Q: How does a small protein grip a site that combines an exposed strand edge, whose backbone needs hydrogen-bond partners, with a largely hydrophobic sheet face bordered by charges? That is the problem posed by this DUF1330 domain-containing protein from Bacteroidota.

The target sequence is: MEPNTSERLYITLLLFVKGGKENVFLEYEAAVLPILPKYNGMLHYRIRPEQTAYIQPKEDVPYEIHLVSFASDTDFDNYRQDPERQQYTPLFQESVEKIVLVKGHIMS

The starting 64-residue minibinder is: EEEEERERRRLLRYLLIVVRVALRLLRESDDGDGVEEREVEESDEEGEVRVRMRIIIANNNVFF

A model of the two together, with the target as the first chain:
């Protein structure tokens, strides 16, 4: 019943930032992304879709999309609980409207 | 080398699958439940990337 925590956990985040708060969000990112290596985390992609495009695929376009991985589910949980990262929660709450978080494993 | 490039392409294909499914479910999630979780298995066209994923949609208070 218990999941295999030795497999790499992939986290994909779709981050929807409040209008006018983009600089606050970037400040949040600058503070929390460098903490990833402490918990065996890796940032694989950080994508900012173009806002000037275009035909919207059904309304919202996320401000950024991240693909991150951790060596285990436990490492991800520890990253979330990191006291330094937690101190930046006010910046997240000021700048981010909502997220879509995807926990995934690539099957062999 | 070629193996590193193959891994990067594999991760990109993974990302594209995940984003497509996530945006579809986001559109379906305007029920007002607050937190939605769904398990999905998907693969790319050639079956090289097979994914089992859990998708969580949440406002800014849930992530911490």
């Amino acid at each position: 019943m218990e999941p295999n925590t030795s497999e790499r956990l992939y986290i994909t985040l779709l981050l929807f930032v409040k209008g006018g708060k983009e600089n606050v969000f970037l400040e949040y990112e600058a503070a929390v992304l460098p903490i990833l290596p402490k918990y065996n985390g890796m940032l694989h992609y950080r994508i900012r879709p173009e806002q000037t495009a275009y035909i919207q695929p059904k309304e919202d376009v996320p401000y950024e999309i991240h693909l991150v991985s951790f060596a285990s589910d436990t490492d991800f949980d520890n990253y979330r609980q990191d006291p330094e990262r937690q101190q930046y929660t006010p910046l997240f709450q000021e700048s981010v409207e909502k997220i879509v978080l995807v926990k995934g494993h690539i099957m062999s | 080398e070629e193996e590193e490039e193959r891994e990067r392409r594999r991760l990109l294909r993974y990302l594209l699958i995940v984003v497509r499914v996530a945006l579809r479910l986001l559109r379906e999630s305007d029920d007002g439940d607050g937190v939605e979780e769904r398990e999905v298995e998907e693969s790319d066209e050639e079956g090289e990337v097979r994914v089992r994923m859990r998708i969580i949609i949440a406002n800014n208070n849930v992530f911490f």

A: The binder lays its second strand along that edge and its first helix across the face. All structures and binding effects here are computed predictions, not measurements. Each mutant is compared with the template, meaning the best design so far, and mutations always refer to the binder.

Q: Will R27A with V51Y let the binder engage the target more strongly?

A: No, about as strongly in the prediction, so the template stays. R27A removes a positive charge near target K58, and Y51 reaches target I106, but binder R50 stops packing against target M107. These small changes may offset one another.

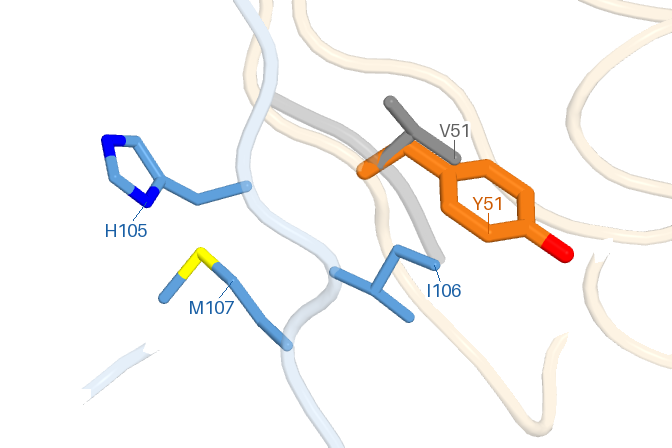
V51Y beside target H105, I106 and M107, with the old side chain gray, the new one orange and target residues blue. The close-ups each come from a single predicted structure, whose polar contacts are dashed; a bond that most other predictions lack is treated as absent in the text.

Q: Do L15V, L23R and F64H together improve or worsen binding?

A: They are predicted to worsen it. The shorter V15 keeps target L67 but loses Y45, and R23 gives up leucine's contact with target L14. H64 trades packing on target R80 for a backbone hydrogen bond to R85. Thinner hydrophobic cover under the helix is a plausible cause, though no mutation is isolated.

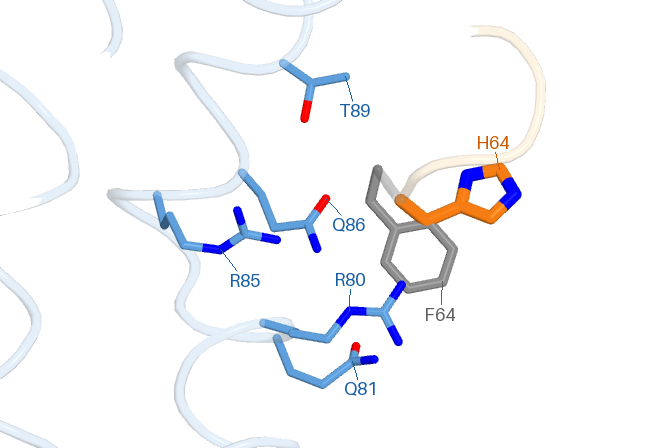
F64H with target R80, R85 and T89.

Q: Would you estimate that V18K with R54P improves, impairs or maintains binding?

A: It likely impairs it, by a large predicted margin. V18 sits against target T12 and V102, and the backbone of R54 pairs with target K103. The mutant cannot be placed reliably, so its contacts are unknown. Either change could be costly: lysine brings charge into a packed spot, and proline lacks the amide hydrogen used in strand pairing.

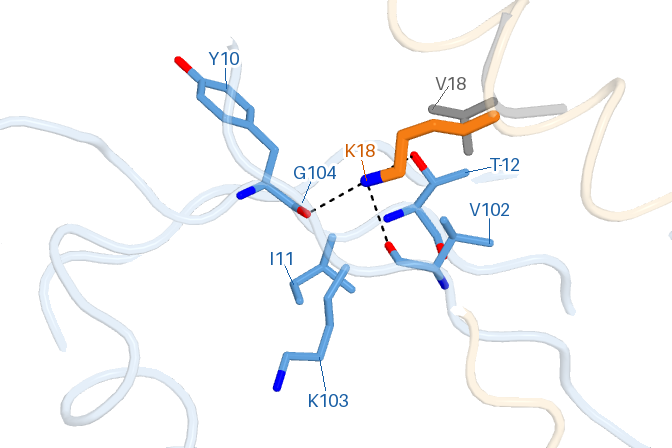
V18K with target T12, V102 and their neighbors.

Q: Good or bad for binding: L26Y, R54T and N60G?

A: Good, by the prediction, and this becomes the template. Y26 keeps leucine's contacts with target F16, K98 and V100, and adds packing and a hydrogen bond to target D60. A ring tipped with a hydroxyl seems suited to this border between oily and polar surface. T54 preserves the backbone pairing with target K103. G60 replaces asparagine's hydrogen bonds to the backbone of target Q93 and V96 with a backbone pairing to E97, while binder R8 loses its bond to target Y45. The credit belongs to the set.

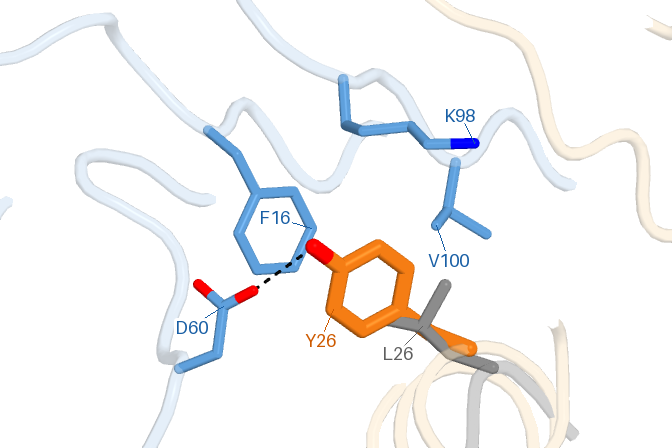
L26Y among target F16, D60, K98 and V100.

Q: How would binding shift if the binder took on D31I?

A: It is expected to strengthen, and I31 joins the template. In this loop, aspartate makes a backbone hydrogen bond to target K98, whereas isoleucine rests against that residue. Lysine's long hydrocarbon stem can accept such packing, although the benefit might instead come from removing an aspartate that is costly to shield from water.

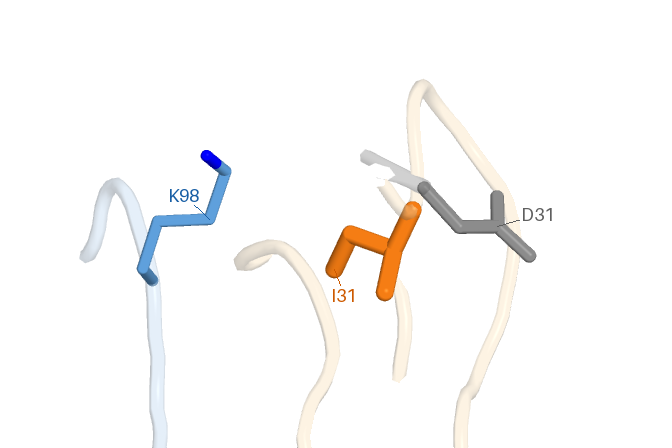
D31I next to target K98.

Q: Is the mutant with R8F, L23W and V51L predicted to improve on the template?

A: No, it is a predicted step backward. F8 packs against target Y45, which arginine only grazes, and position 51 stays marginal. W23 leaves target L14 for V61 and P62. Binder V19 and A22 also lose target I65 and L14, respectively, and binder R52 loses its pairing with target H105. The added bulk may unseat the binder.

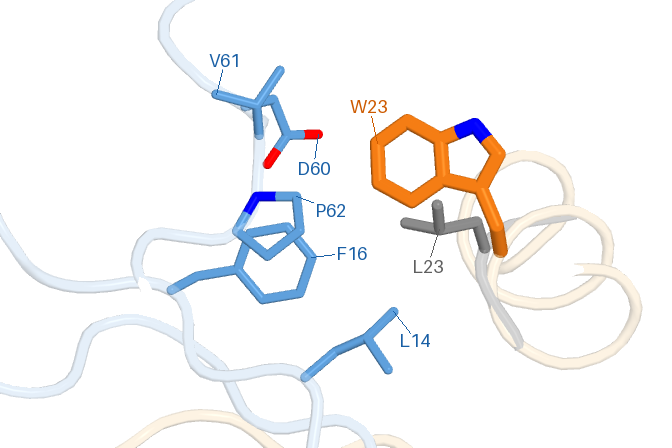
L23W with target L14, V61 and P62.

Q: Will Y26L, T54V and F63N make the binder hold on more strongly?

A: No, less strongly, as modelled. L26 gives up target D60, and binder A22 and I31 lose their packing. V54 keeps the strand pairing. N63 still touches target F92, but hydrogen-bonds to Y28, R85 and T89 where phenylalanine packs against them. Losing the tyrosine is a reasonable suspect, without being proven responsible.

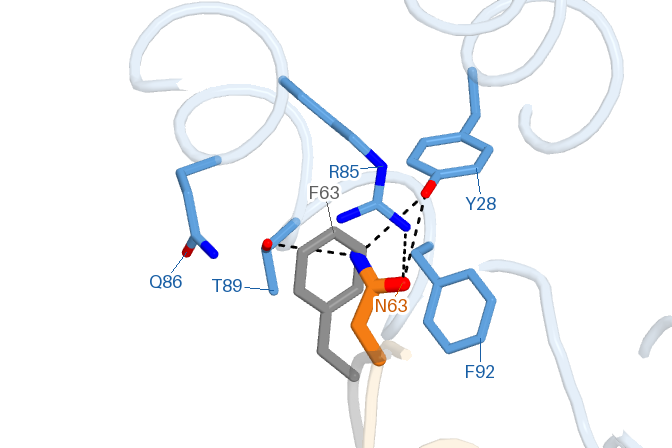
F63N among target Y28, R85, T89 and F92.

Q: Can you tell me whether E2T with L12R improves or worsens binding?

A: It improves predicted binding, and both mutations enter the template. The contacts do not explain why: position 2 has no lasting contact in either form, and both leucine and arginine at 12 merely brush target Y45.

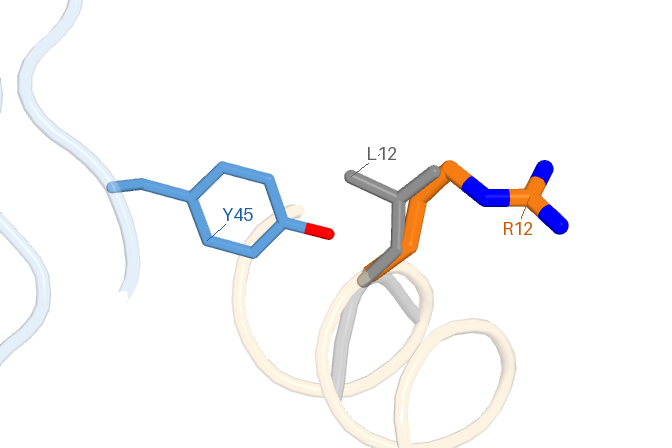
L12R near target Y45.

Q: What is your estimate for E7I, R12L and A58L: improved, impaired or maintained?

A: Likely impaired, according to the prediction. I7 loses a faint contact with target Y10, and L12 remains at the fringe of target Y45. L58 keeps its backbone bond to target I99 and adds packing there. Binder R27 and F64 also gain contacts, while I31 loses target K98. The contacts offer no clear cause, and added ones evidently need not help.

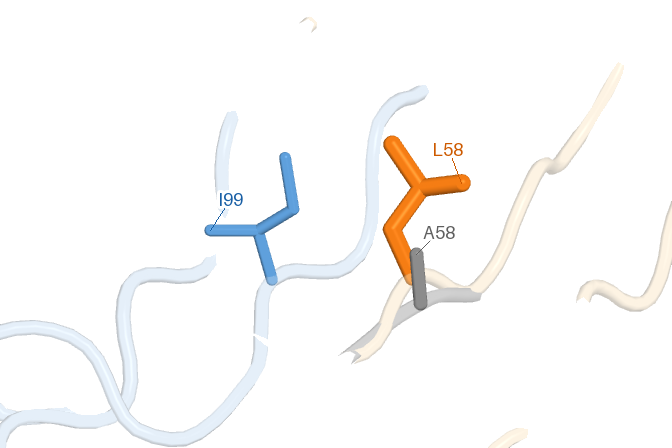
A58L beside target I99.

Q: Is R12T good or bad for binding?

A: Neither, in the prediction, so R12 stays. Threonine forms a hydrogen bond to target Y45, which arginine hardly reaches. Such a bond may do little more than replace one to water.

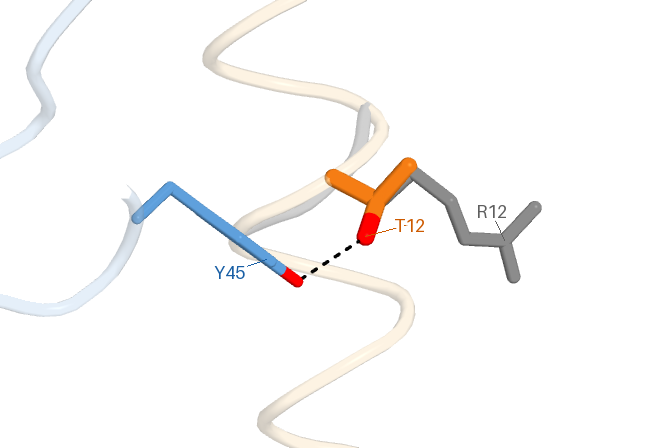
R12T beside target Y45.

Q: How would binding respond to Y26W with I55W?

A: It is predicted to weaken sharply. W26 retains target K98 and V100 but loses F16 and D60, and binder I31 comes away from target K98. W55 contacts target V102, just as isoleucine does. Tryptophan lacks tyrosine's hydroxyl and may be too large at either position.

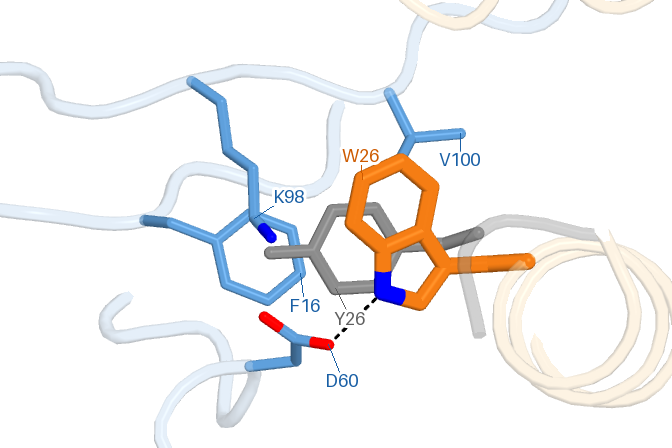
Y26W with target F16, D60, K98 and V100.

Q: Would M53H be an improvement on the template?

A: No, a large step backward in computed binding. Both side chains lie against target V102, so the partner is unchanged. Presumably flexible, nonpolar methionine fits this hydrophobic spot in a way that a rigid, polar ring cannot.

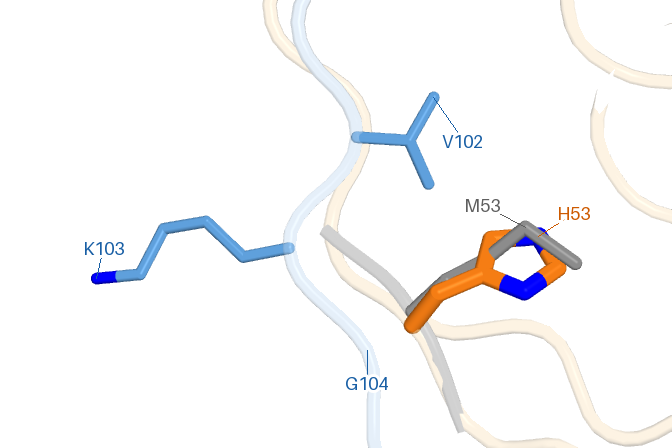
M53H alongside target V102, K103 and G104.

Q: Will Y14T let the binder engage more strongly?

A: No, less strongly, the prediction says. Tyrosine reaches from the helix to target Y10, L67 and I106, while threonine keeps only I106. As a lone mutation, this suggests that the ring's broad coverage matters.

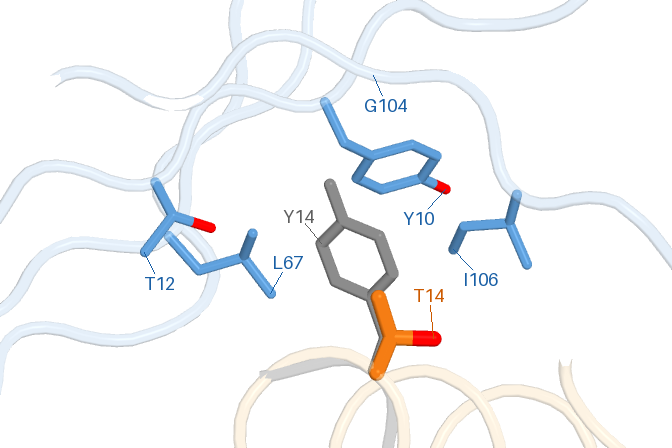
Y14T with target Y10, L67 and I106.

Q: Do R12L, V40A and F63N improve or worsen binding?

A: Neither; the prediction looks neutral, and the template stands. L12 settles against target Y45, and position 40, on the first strand, has no steady contact either way. N63 keeps target F92 and adds hydrogen bonds to Y28 and T89, while binder R27 bonds to the backbone of target D60. Both R12L and F63N thus seem tolerable, which cautions against blaming them for the earlier setbacks.

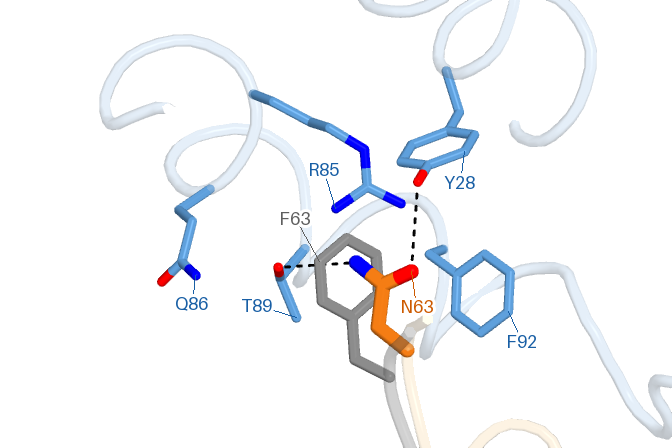
F63N with target Y28, T89 and F92.

Q: Which way would binding move with R50V, T54W and G60Y?

A: It is expected to weaken greatly. V50 and W54 keep their backbone bonds to target M107 and K103. Y60 gains packing with target F92, Q93 and V96 but forfeits glycine's pairing with E97, and binder A22 and I31 lose their contacts. The loop may need a shape that tyrosine adopts poorly, though the other mutations could contribute.

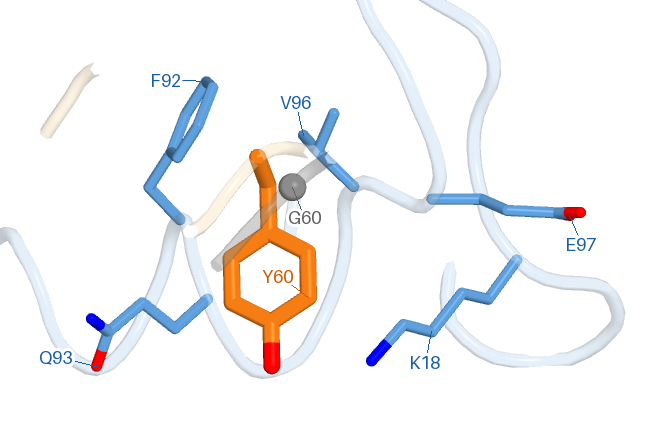
G60Y among target F92, Q93, V96 and E97.

Q: Good or bad: M53Y with F63W?

A: Bad, with a large predicted loss. Y53 still meets target V102, and W63 extends beyond target F92 to F76, R80, I99 and L101, while binder I31 loses target K98. Given M53H, another ring at 53 is the likelier culprit, but W63 is not cleared.

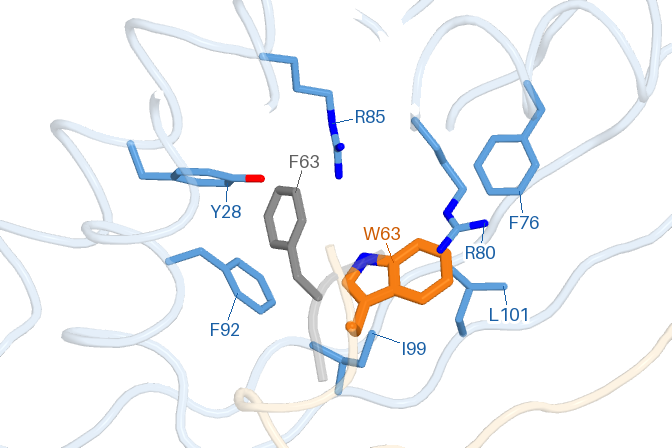
F63W among target F76, R80, F92, I99 and L101.

Q: How would binding shift with L15Y, R52S and F63T?

A: It would probably not shift, by the prediction, and the template is unchanged. Y15 adds target I47 and I65 to leucine's Y45 and L67. S52 keeps arginine's backbone bond to target H105 and its contact with M107. T63 swaps target F92 for T89, and binder N59 picks up target K98. Gains and losses may balance, or each may be small.

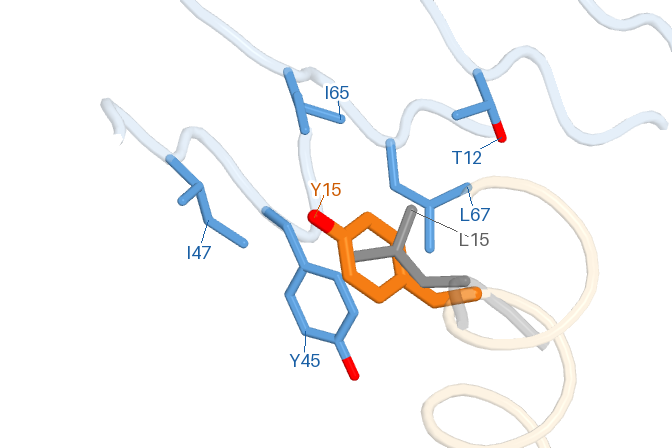
L15Y with target Y45, I47, I65 and L67.

Q: Is I31A with V51I predicted to be an improvement?

A: No, it is predicted to be roughly equal, so neither is kept. A31 has no lasting contact with target K98, and I51, like valine, only skims target H105 and M107. This hints that D31I owes more to removing aspartate than to isoleucine's packing.

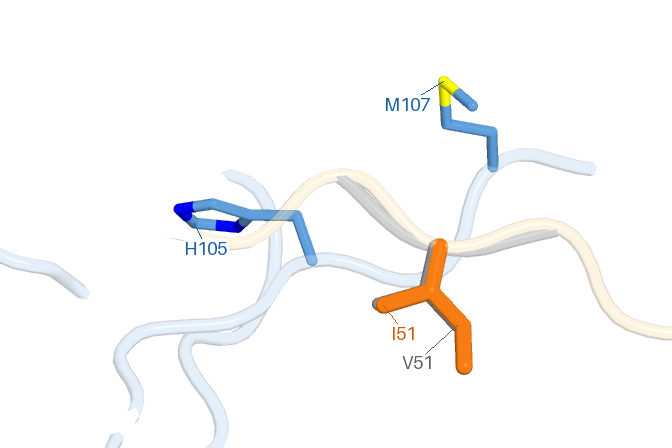
V51I near target H105 and M107.

Q: Which design comes out best overall?

A: The template carrying E2T, L12R, L26Y, D31I, R54T and N60G. Its predicted binding is far better than the starting design's, and its interface, which includes a salt bridge from binder R27 to target E59, is modelled with confidence.

Its sequence is: ETEEERERRRLRRYLLIVVRVALRLYRESDIGDGVEEREVEESDEEGEVRVRMTIIIANGNVFF

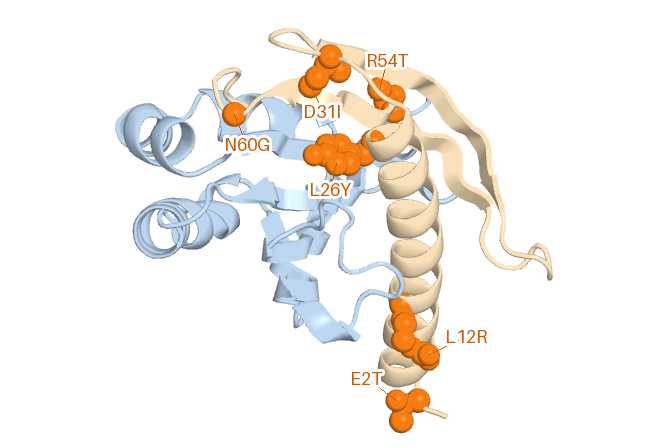
The final complex, with the target pale blue, the binder pale orange and side chains that differ from the start as orange spheres.

Q: What does this target want from a binder?

A: The predictions favor backbone pairing from binder positions 50, 52, 54, 56, 58 and 60 along the target's edge, from M107 to E97. Side chains at 52 and 54 appear to allow some variety, and glycine suits the loop at 60. Nonpolar M53, I55 and I57 cover target V102 and V100, with methionine at 53 the best supported.

On the helix, they favor a broad ring at 14, hydrophobic side chains at 11, 15, 18, 19, 22 and 23, and tyrosine at 26, where it can both pack and bond to target D60. Binder position 31 does better with a nonpolar residue than with aspartate, while 12, 51 and 63 look permissive.

They argue against a polar ring at 53 and against shrinking 14. Less certainly, since the mutations come in groups, they disfavor charge at 18 or 23, proline in the pairing strand, tryptophan at 23, 26 or 55, and tyrosine at 60.